Client: What are the two sequences?

Consultant: The target is a secondary thiamine-phosphate synthase enzyme from Pseudomonadota: MQQAQTTFQISTRSQGLYEFTHDVSTWVNETGIETGLLTLFCKHTSASLTIQENADPDVQLDLNEFFARMVPEHMEWLRHTMEGPDDMPAHIKSALTDVSLTIPVSNGHPTLGTWQGIYLFEHRAQPHRRNVIAHLMGQ

The starting design is a 66-residue minibinder: QPLTPFQRDLRALRRLDERGGPAGELVSSLAREFTVERPELSPEERVFAIAAEVRAAIGPELFDAQ

A model of the two together, with the target as the first chain:
């Protein structure tokens, strides 16, 4: 049984989905682990992870619109307001999505379907630098 | 509403992928290849590129019928 770990840093500009499938796939191949389990962990509370379609850009547009409508800024019942109007909405969006992903690895590759991409889901409006831990165990 | 060229190509690729066989295997392998090897391409550019290669491989008649 072998293990490998690394950190991916994704630079974000605004709210939205940031694909880093290439980085993950390249790293998994470089480890030499052919069969195993990959865990991705988002080290933030105002960004999250998702597996989403990477073909039709309307999927991402509709996802962004959905979350903007469902978790608006300036909700009057919010108590955490010192970090700006998008911060507590970003926490809520993170709580509704995934902090971690688990992806099987076969033949040195994540076993993604034809249209699946690996995304960092940025929930804040301003640029951020986001860290994702990757941990691969297998053979 | 008529489909845009992008929507038409993506629909064709989805149908071929769902059916499987040699054409479906080509679609899935190209999608992975472009996603991993060409991260600089936009989703639209990637879909058009995949569609162009599949259309060349299986012929326009079969592709356009999807």
């Amino acid at each position: 049984m072998q293990q490998a770990q690394t950190t991916f840093q994704i630079s974000t500009r605004s709210q939205g989905l940031y694909e880093f499938t290439h980085d993950v796939s390249t790293w998994v191949n470089e480890t030499g682990i052919e069969t195993g389990l990959l865990t991705l962990f988002c080290k933030h509370t105002s960004a999250s992870l998702t597996i989403q379609e990477n073909a039709d850009p309307d999927v991402q547009l509709d996802l962004n619109e959905f979350f903007a409508r469902m978790v608006p800024e300036h909700m009057e019942w919010l108590r955490h307001t010192m970090e700006g109007p998008d911060d507590m909405p970003a926490h809520i969006k993170s709580a509704l999505t995934d902090v971690s992903l688990t992806i099987p690895v076969s033949n040195g590759h994540p076993t993604l379907g034809t249209w699946q991409g690996i995304y960092l889901f940025e929930h804040r409006a301003q640029p951020h630098r986001r860290n994702v831990i990757a941990h691969l165990m297998g053979q | 509403q008529p489909l845009t060229p992008f929507q038409r190509d993506l629909r064709a690729l989805r149908r071929l992928d769902e059916r499987g066989g040699p054409a479906g295997e080509l679609v899935s392998s190209l999608a992975r290849e472009f996603t991993v090897e060409r991260p600089e391409l936009s989703p639209e550019e990637r879909v058009f590129a995949i569609a162009a290669e599949v259309r060349a491989a299986i012929g326009p008649e079969l592709f356009d019928a999807q």

Client: Where does it sit?

Consultant: Three binder helices meet a site that includes the target's Glu53 to Pro57 stretch, a loop carrying Thr114 and Trp115, and a helix carrying Thr21, His22 and Ser25. All structures and outcomes here are computer predictions, with no binding measured. Every swap is in the binder, and each step is compared with the parent sequence, the best design so far.

Client: Take p.Leu10Gln, p.Val27Thr and p.Pro39Asp. Leu10, in helix 1, rests on the target's Ala55 and Asp56, Val27 in helix 2 on Trp115, and Pro39, in a loop, on His22.

Consultant: The predicted effect is strongly negative, and the binder has no reliable placement. Three nonpolar contacts turn polar at once, which may be the cause, but no single swap can be blamed.

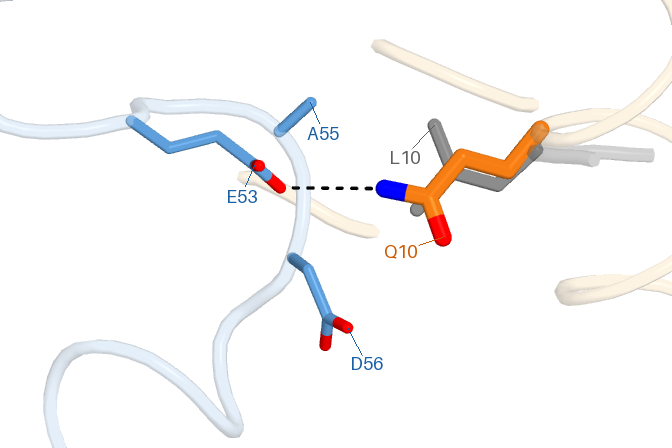
The swap p.Leu10Gln near the target's Glu53, Ala55 and Asp56, with the old side chain gray, the new one orange and target residues blue. Here and below, any dashes link polar atoms that lie close in one sampled model; some don't hold up in repeat predictions, and the text doesn't count them.

Client: What about p.Leu13Tyr, p.Arg14Asn and p.Pro43Ser? In helix 1, Leu13 lies against the target's Trp115 and Arg14 forms a salt bridge with Glu53. Pro43, in helix 3, grazes Asn54, Ala55 and Pro57.

Consultant: A large predicted loss, with the docking uncertain. Asparagine cannot supply arginine's positive charge, though the other swaps could matter as much.

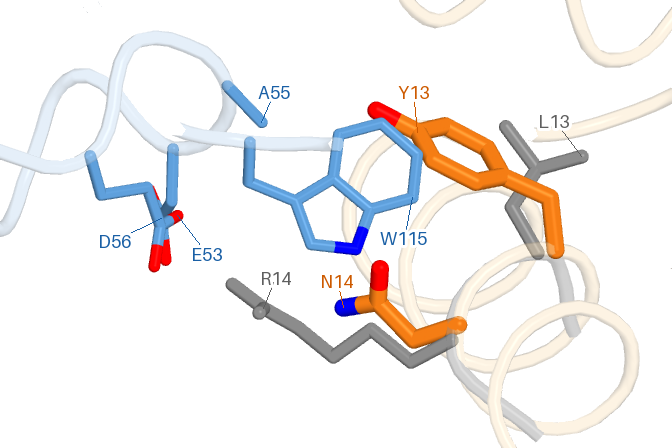
The swaps p.Arg14Asn and p.Leu13Tyr, overlaid on the parent's pose, with the target's Glu53, Ala55, Asp56 and Trp115.

Client: And p.Val27Thr alone, where valine touches the target's Trp115?

Consultant: The predicted effect is neutral, so the parent sequence stays. Threonine has nearly valine's shape and still meets Trp115. This suggests that the first step's loss involved its other swaps.

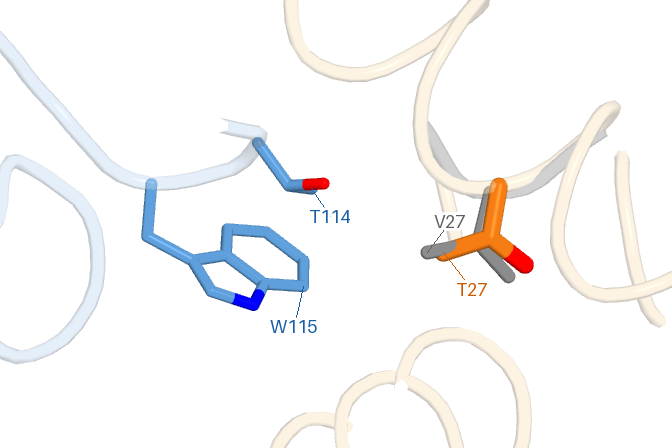
The swap p.Val27Thr beside the target's Thr114 and Trp115.

Client: Phe6, in helix 1, lies over the target's Asp56 and Pro57. How does p.Phe6Tyr fare?

Consultant: It gives a predicted loss. Tyrosine keeps the Pro57 contact and hydrogen-bonds to the backbone of Ala55 and Asp56, but no longer packs against Asp56. A hydroxyl must shed water to make such bonds, and here they may not repay that cost.

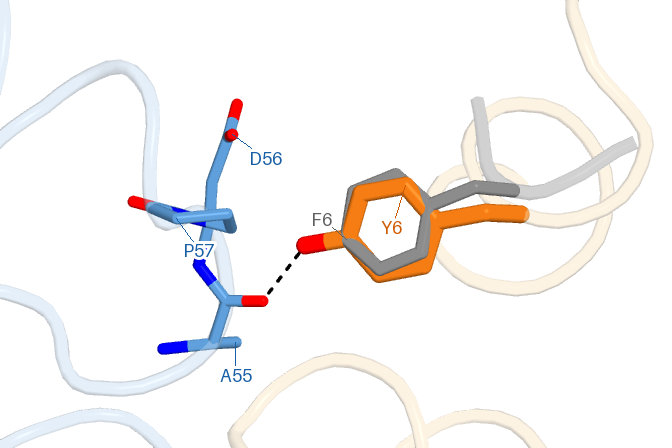
The swap p.Phe6Tyr with the target's Ala55, Asp56 and Pro57.

Client: Now p.Leu13Glu, p.Pro39Gln and p.Pro43Phe. The old residues meet the target's Trp115, His22 and, lightly, the area around Ala55, respectively.

Consultant: The predicted effect is heavily negative, and no trustworthy complex emerges. A charge against tryptophan could be costly, as could losing two rigid prolines; this step cannot separate them.

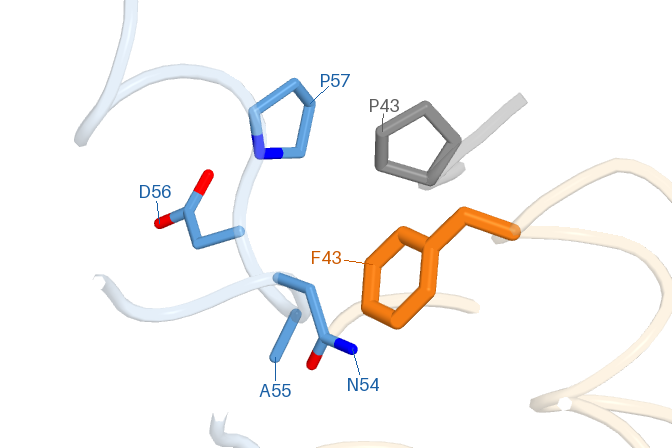
The swap p.Pro43Phe near the target's Asn54, Ala55, Asp56 and Pro57.

Client: Suppose we combine p.Phe6Thr, p.Pro39Leu and p.Val47Ala. Phe6 covers the target's Asp56 and Pro57, Pro39 touches His22, and Val47, in helix 3, touches Ala55.

Consultant: That brings a large predicted loss, again without a dependable pose. Two side chains facing the same target loop shrink, perhaps leaving too little surface to hold it.

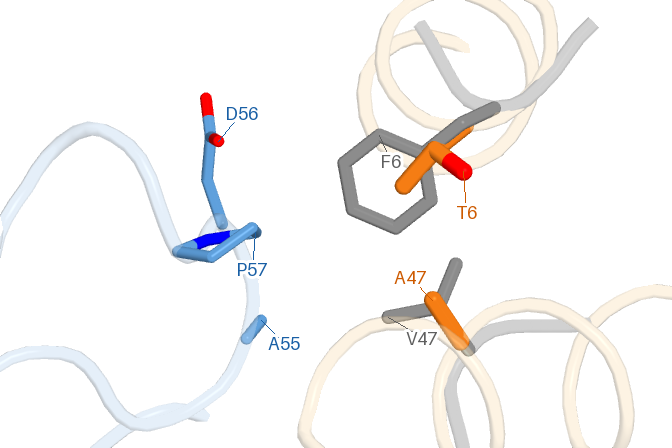
The swaps p.Phe6Thr and p.Val47Ala with the target's Ala55, Asp56 and Pro57.

Client: What of p.Val36Ile, p.Glu37Tyr and p.Val47Ile? Val36, in helix 2, touches the target's Ser25 and makes a backbone hydrogen bond with His22. Glu37 has no stable contact, and Val47 meets Ala55.

Consultant: The predicted effect is positive, and this becomes the parent sequence. Ile36 keeps valine's contacts, Tyr37 brushes the target's His109, and Ile47 reaches Trp115 as well as Ala55. Slightly longer nonpolar side chains may fill the interface better, though the credit belongs to the set. In this design the binder's Leu10 and Arg14 also touch Trp115.

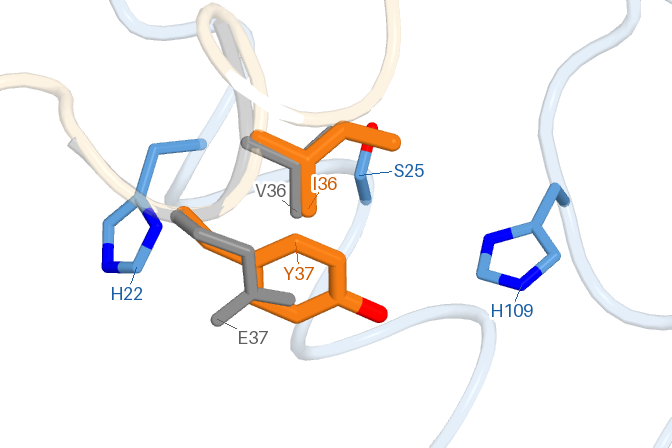
The swaps p.Val36Ile and p.Glu37Tyr near the target's His22, Ser25 and His109.

Client: From there, consider p.Leu10His, p.Arg14Asn and p.Arg32Trp. Leu10 contacts the target's Ala55, Asp56 and Trp115, Arg14 contacts Glu53 and Trp115, and Arg32, in helix 2, skims Leu112.

Consultant: The predicted loss is large. His10 gives up Asp56, Asn14 hydrogen-bonds to Trp115 but has no salt bridge, and Trp32 settles against His109. The new contacts seem a poor trade for the old.

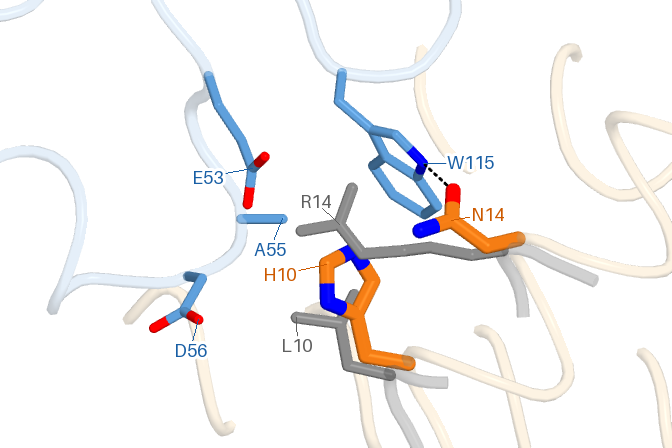
The swaps p.Leu10His and p.Arg14Asn with the target's Glu53, Ala55, Asp56 and Trp115.

Client: And p.Leu10Asn, p.Ile36Phe and p.Tyr37Phe? Leu10 sits among the target's Ala55, Asp56 and Trp115, Ile36 meets His22 and Ser25, and Tyr37 just reaches His109.

Consultant: Together their predicted effect is sharply negative, leaving the binder's position unresolved. A small polar residue at 10 or a bulky ring at 36 might be responsible.

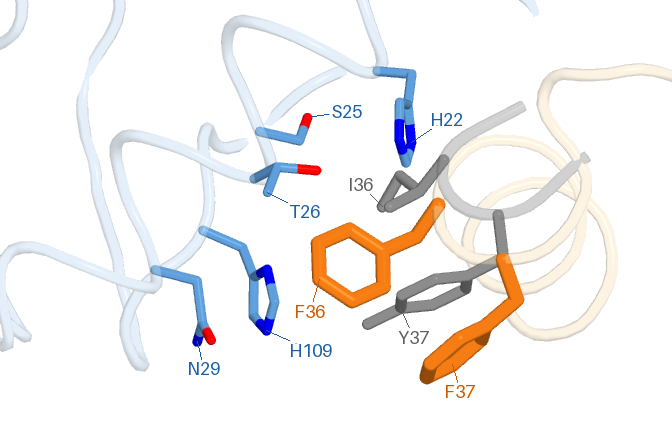
The swaps p.Ile36Phe and p.Tyr37Phe near the target's His22, Ser25, Thr26, Asn29 and His109.

Client: What does p.Leu10Lys do by itself, replacing the leucine against the target's Ala55, Asp56 and Trp115?

Consultant: It causes a large predicted loss. Lysine forms salt bridges with Glu53 and Asp56 and still touches Ala55, but leaves Trp115. Elsewhere the binder's Phe6 loses Pro57, while Pro43 moves against Ala55 and Pro57. Despite the acids nearby, this spot appears to favor nonpolar packing over charge pairing.

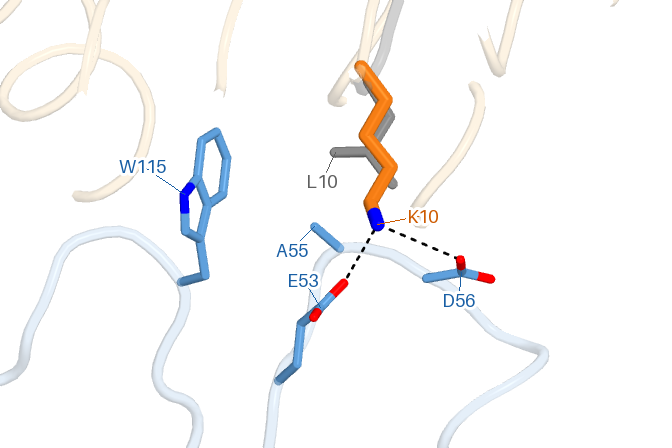
The swap p.Leu10Lys with the target's Glu53, Ala55, Asp56 and Trp115.

Client: And p.Leu10Phe, starting from the same leucine contacts?

Consultant: Here the predicted effect is negative. The ring keeps leucine's partners and adds the target's Glu53, and the binder's Pro43 gains Ala55. However, Arg14 loses both its Glu53 salt bridge and its Trp115 contact. The larger ring probably crowds its neighbor out, so size seems to matter too.

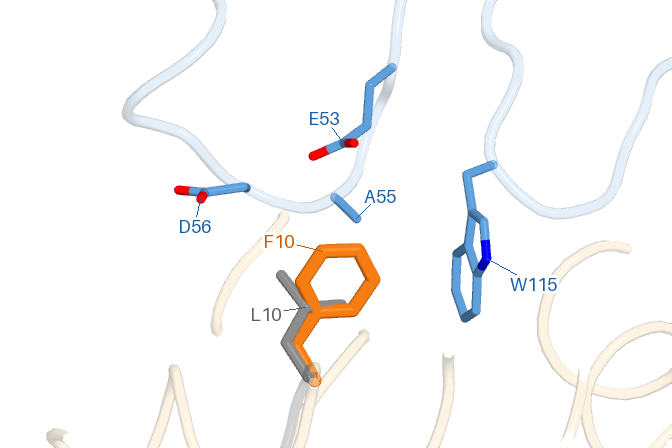
The swap p.Leu10Phe among the target's Glu53, Ala55, Asp56 and Trp115.

Client: Ile36 leans on the target's Ser25 and makes the backbone bond with His22. What happens with p.Ile36Ser?

Consultant: A large predicted loss follows. The backbone bond survives, and serine hydrogen-bonds to Ser25 in place of packing against it. The binder's Ala31 also loses Trp115, while Arg32 gains His109. Isoleucine's bulk may help seat helix 2 in a way that a small polar group cannot.

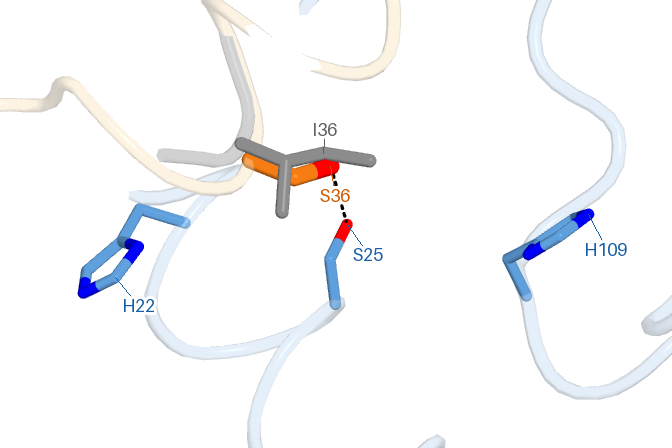
The swap p.Ile36Ser near the target's His22, Ser25 and His109.

Client: How about p.Phe6Ile, where the ring covers the target's Asp56 and Pro57?

Consultant: Its predicted effect is negative. Isoleucine touches only Pro57. Tyrosine also gave up the Asp56 packing, so a flat, wholly nonpolar ring seems to suit this surface.

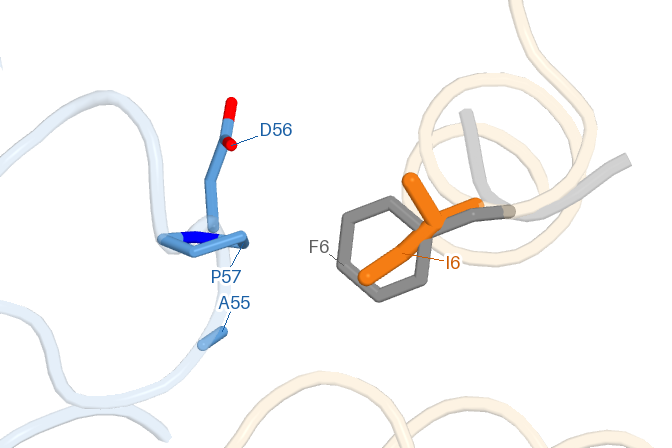
The swap p.Phe6Ile beside the target's Ala55, Asp56 and Pro57.

Client: Take p.Ala31Trp, p.Thr35Trp and p.Ile36Gln, all in helix 2. Ala31 sits against the target's Thr114 and Trp115, Thr35 touches Thr21 and hydrogen-bonds to Asn54, and Ile36 meets His22 and Ser25.

Consultant: The set gives a large predicted loss. Trp31 adds contact with Asn54 and a bond to Thr114's backbone. Trp35 bonds to Glu19 and lies against Asn54, but loses threonine's interactions. Gln36 leaves Ser25, and the binder's Arg46 loses its bond to Asn54's backbone. Two big rings may overfill the space, though the polar residue at 36 is also suspect.

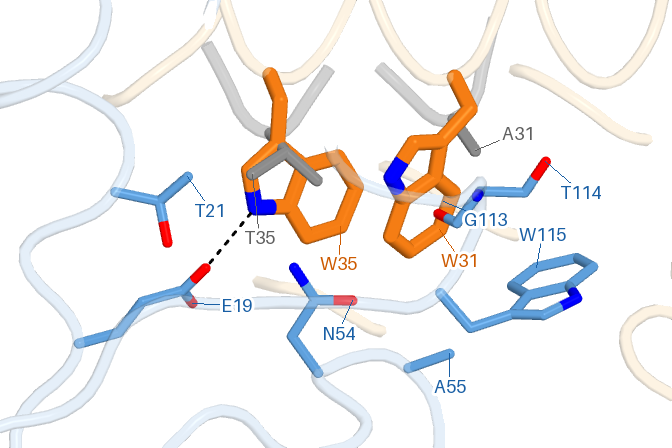
The swaps p.Ala31Trp and p.Thr35Trp with the target's Glu19, Thr21, Asn54, Ala55, Gly113, Thr114 and Trp115.

Client: What about p.Leu13Phe, p.Asp17Asn and p.Pro43Glu? Leu13 touches the target's Trp115, Asp17 in helix 1 touches and hydrogen-bonds to Thr114, and Pro43 grazes Asn54, Ala55 and Pro57.

Consultant: The predicted effect is strongly negative. Phe13 stays on Trp115, but Asn17 only brushes Thr114 and Trp115. Glu43 lies against Ala55 and Pro57 and bonds to Gln60. Among other binder residues, Ile50 gains Trp115, Arg14 loses it, and Leu10 loses Ala55. Helix 1's looser hold, including the missing Thr114 bond, may outweigh the additions.

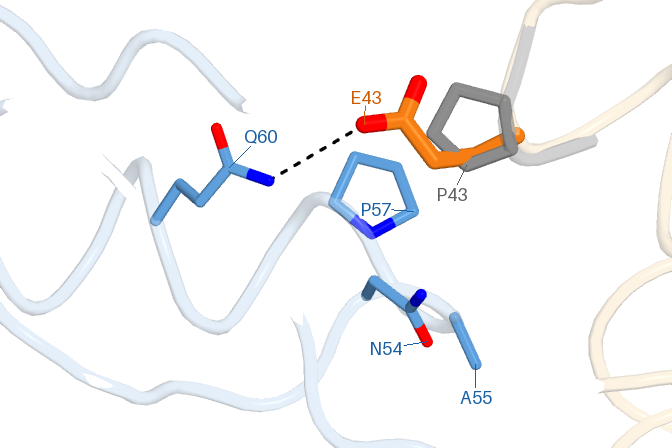
The swap p.Pro43Glu with the target's Asn54, Ala55, Pro57 and Gln60.

Client: Phe34, in helix 2, has no lasting contact with the target. What does p.Phe34Leu do?

Consultant: It yields a predicted gain and is carried into the parent sequence. Leucine has no lasting target contact either, so the interface contacts don't explain this. It might improve the binder's own packing.

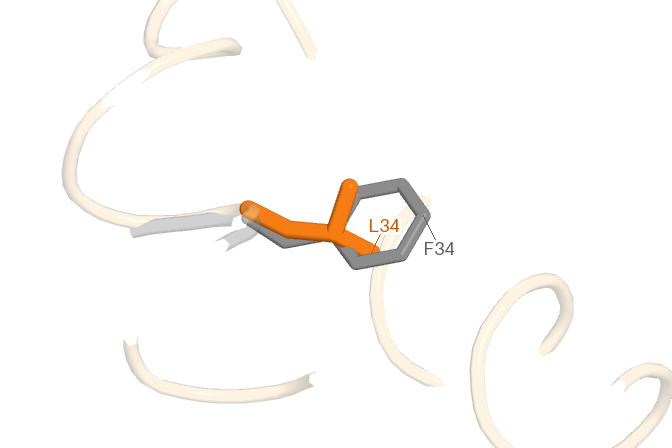
The swap p.Phe34Leu, with no target residue close enough to be drawn.

Client: And p.Pro2Glu, p.Leu10Tyr and p.Arg38Lys? Pro2 and Arg38 are loop residues without stable target contacts, while Leu10 meets the target's Ala55, Asp56 and Trp115.

Consultant: That is a predicted loss. Tyr10 keeps those partners and both touches and hydrogen-bonds to Glu53, and the binder's Pro43 gains Ala55. Glu2 and Lys38 make no stable contact. The result echoes phenylalanine at 10, though the loop swaps could contribute.

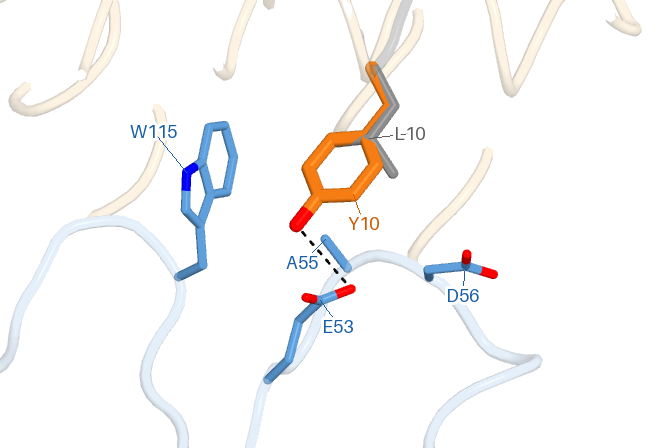
The swap p.Leu10Tyr with the target's Glu53, Ala55, Asp56 and Trp115.

Client: Which design comes out best overall?

Consultant: The one carrying p.Phe34Leu, p.Val36Ile, p.Glu37Tyr and p.Val47Ile, a large predicted gain over the start with a confidently modelled interface: QPLTPFQRDLRALRRLDERGGPAGELVSSLARELTIYRPELSPEERIFAIAAEVRAAIGPELFDAQ

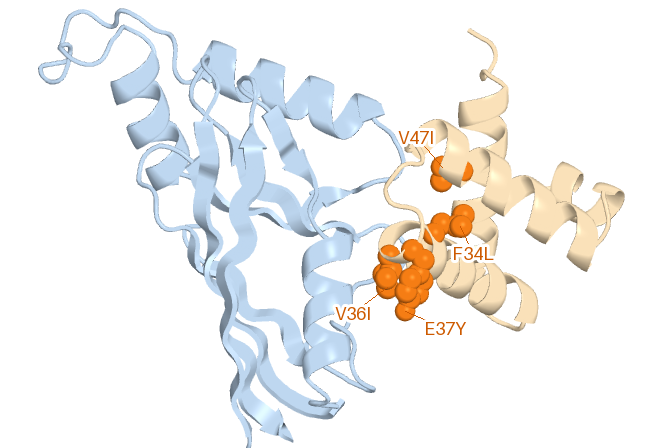
The whole final complex, with the target pale blue, the binder pale orange and side chains that differ from the start as orange spheres.

Client: So what does this target want from a binder?

Consultant: The predictions favor close nonpolar cover of the target's Trp115 and its Ala55 to Pro57 loop. On the binder, that means phenylalanine at 6 and leucine at 10, supported by Leu13, Ala31 and Ile47, with valine or threonine at 27. Position 36 favors a branched nonpolar side chain against the target's Ser25, and leucine beats phenylalanine at 34, away from the interface.

The best model also keeps polar links from the binder's Arg14 to the target's Glu53, from Asp17 and Ser28 to Thr114, and from Thr35 and Arg46 to Asn54, though none is tested alone.

The predictions argue against charge or aromatic bulk at 10, serine at 36, and tyrosine or isoleucine at 6. Above all, they discourage giving up well-fitted packing for an extra hydrogen bond or salt bridge.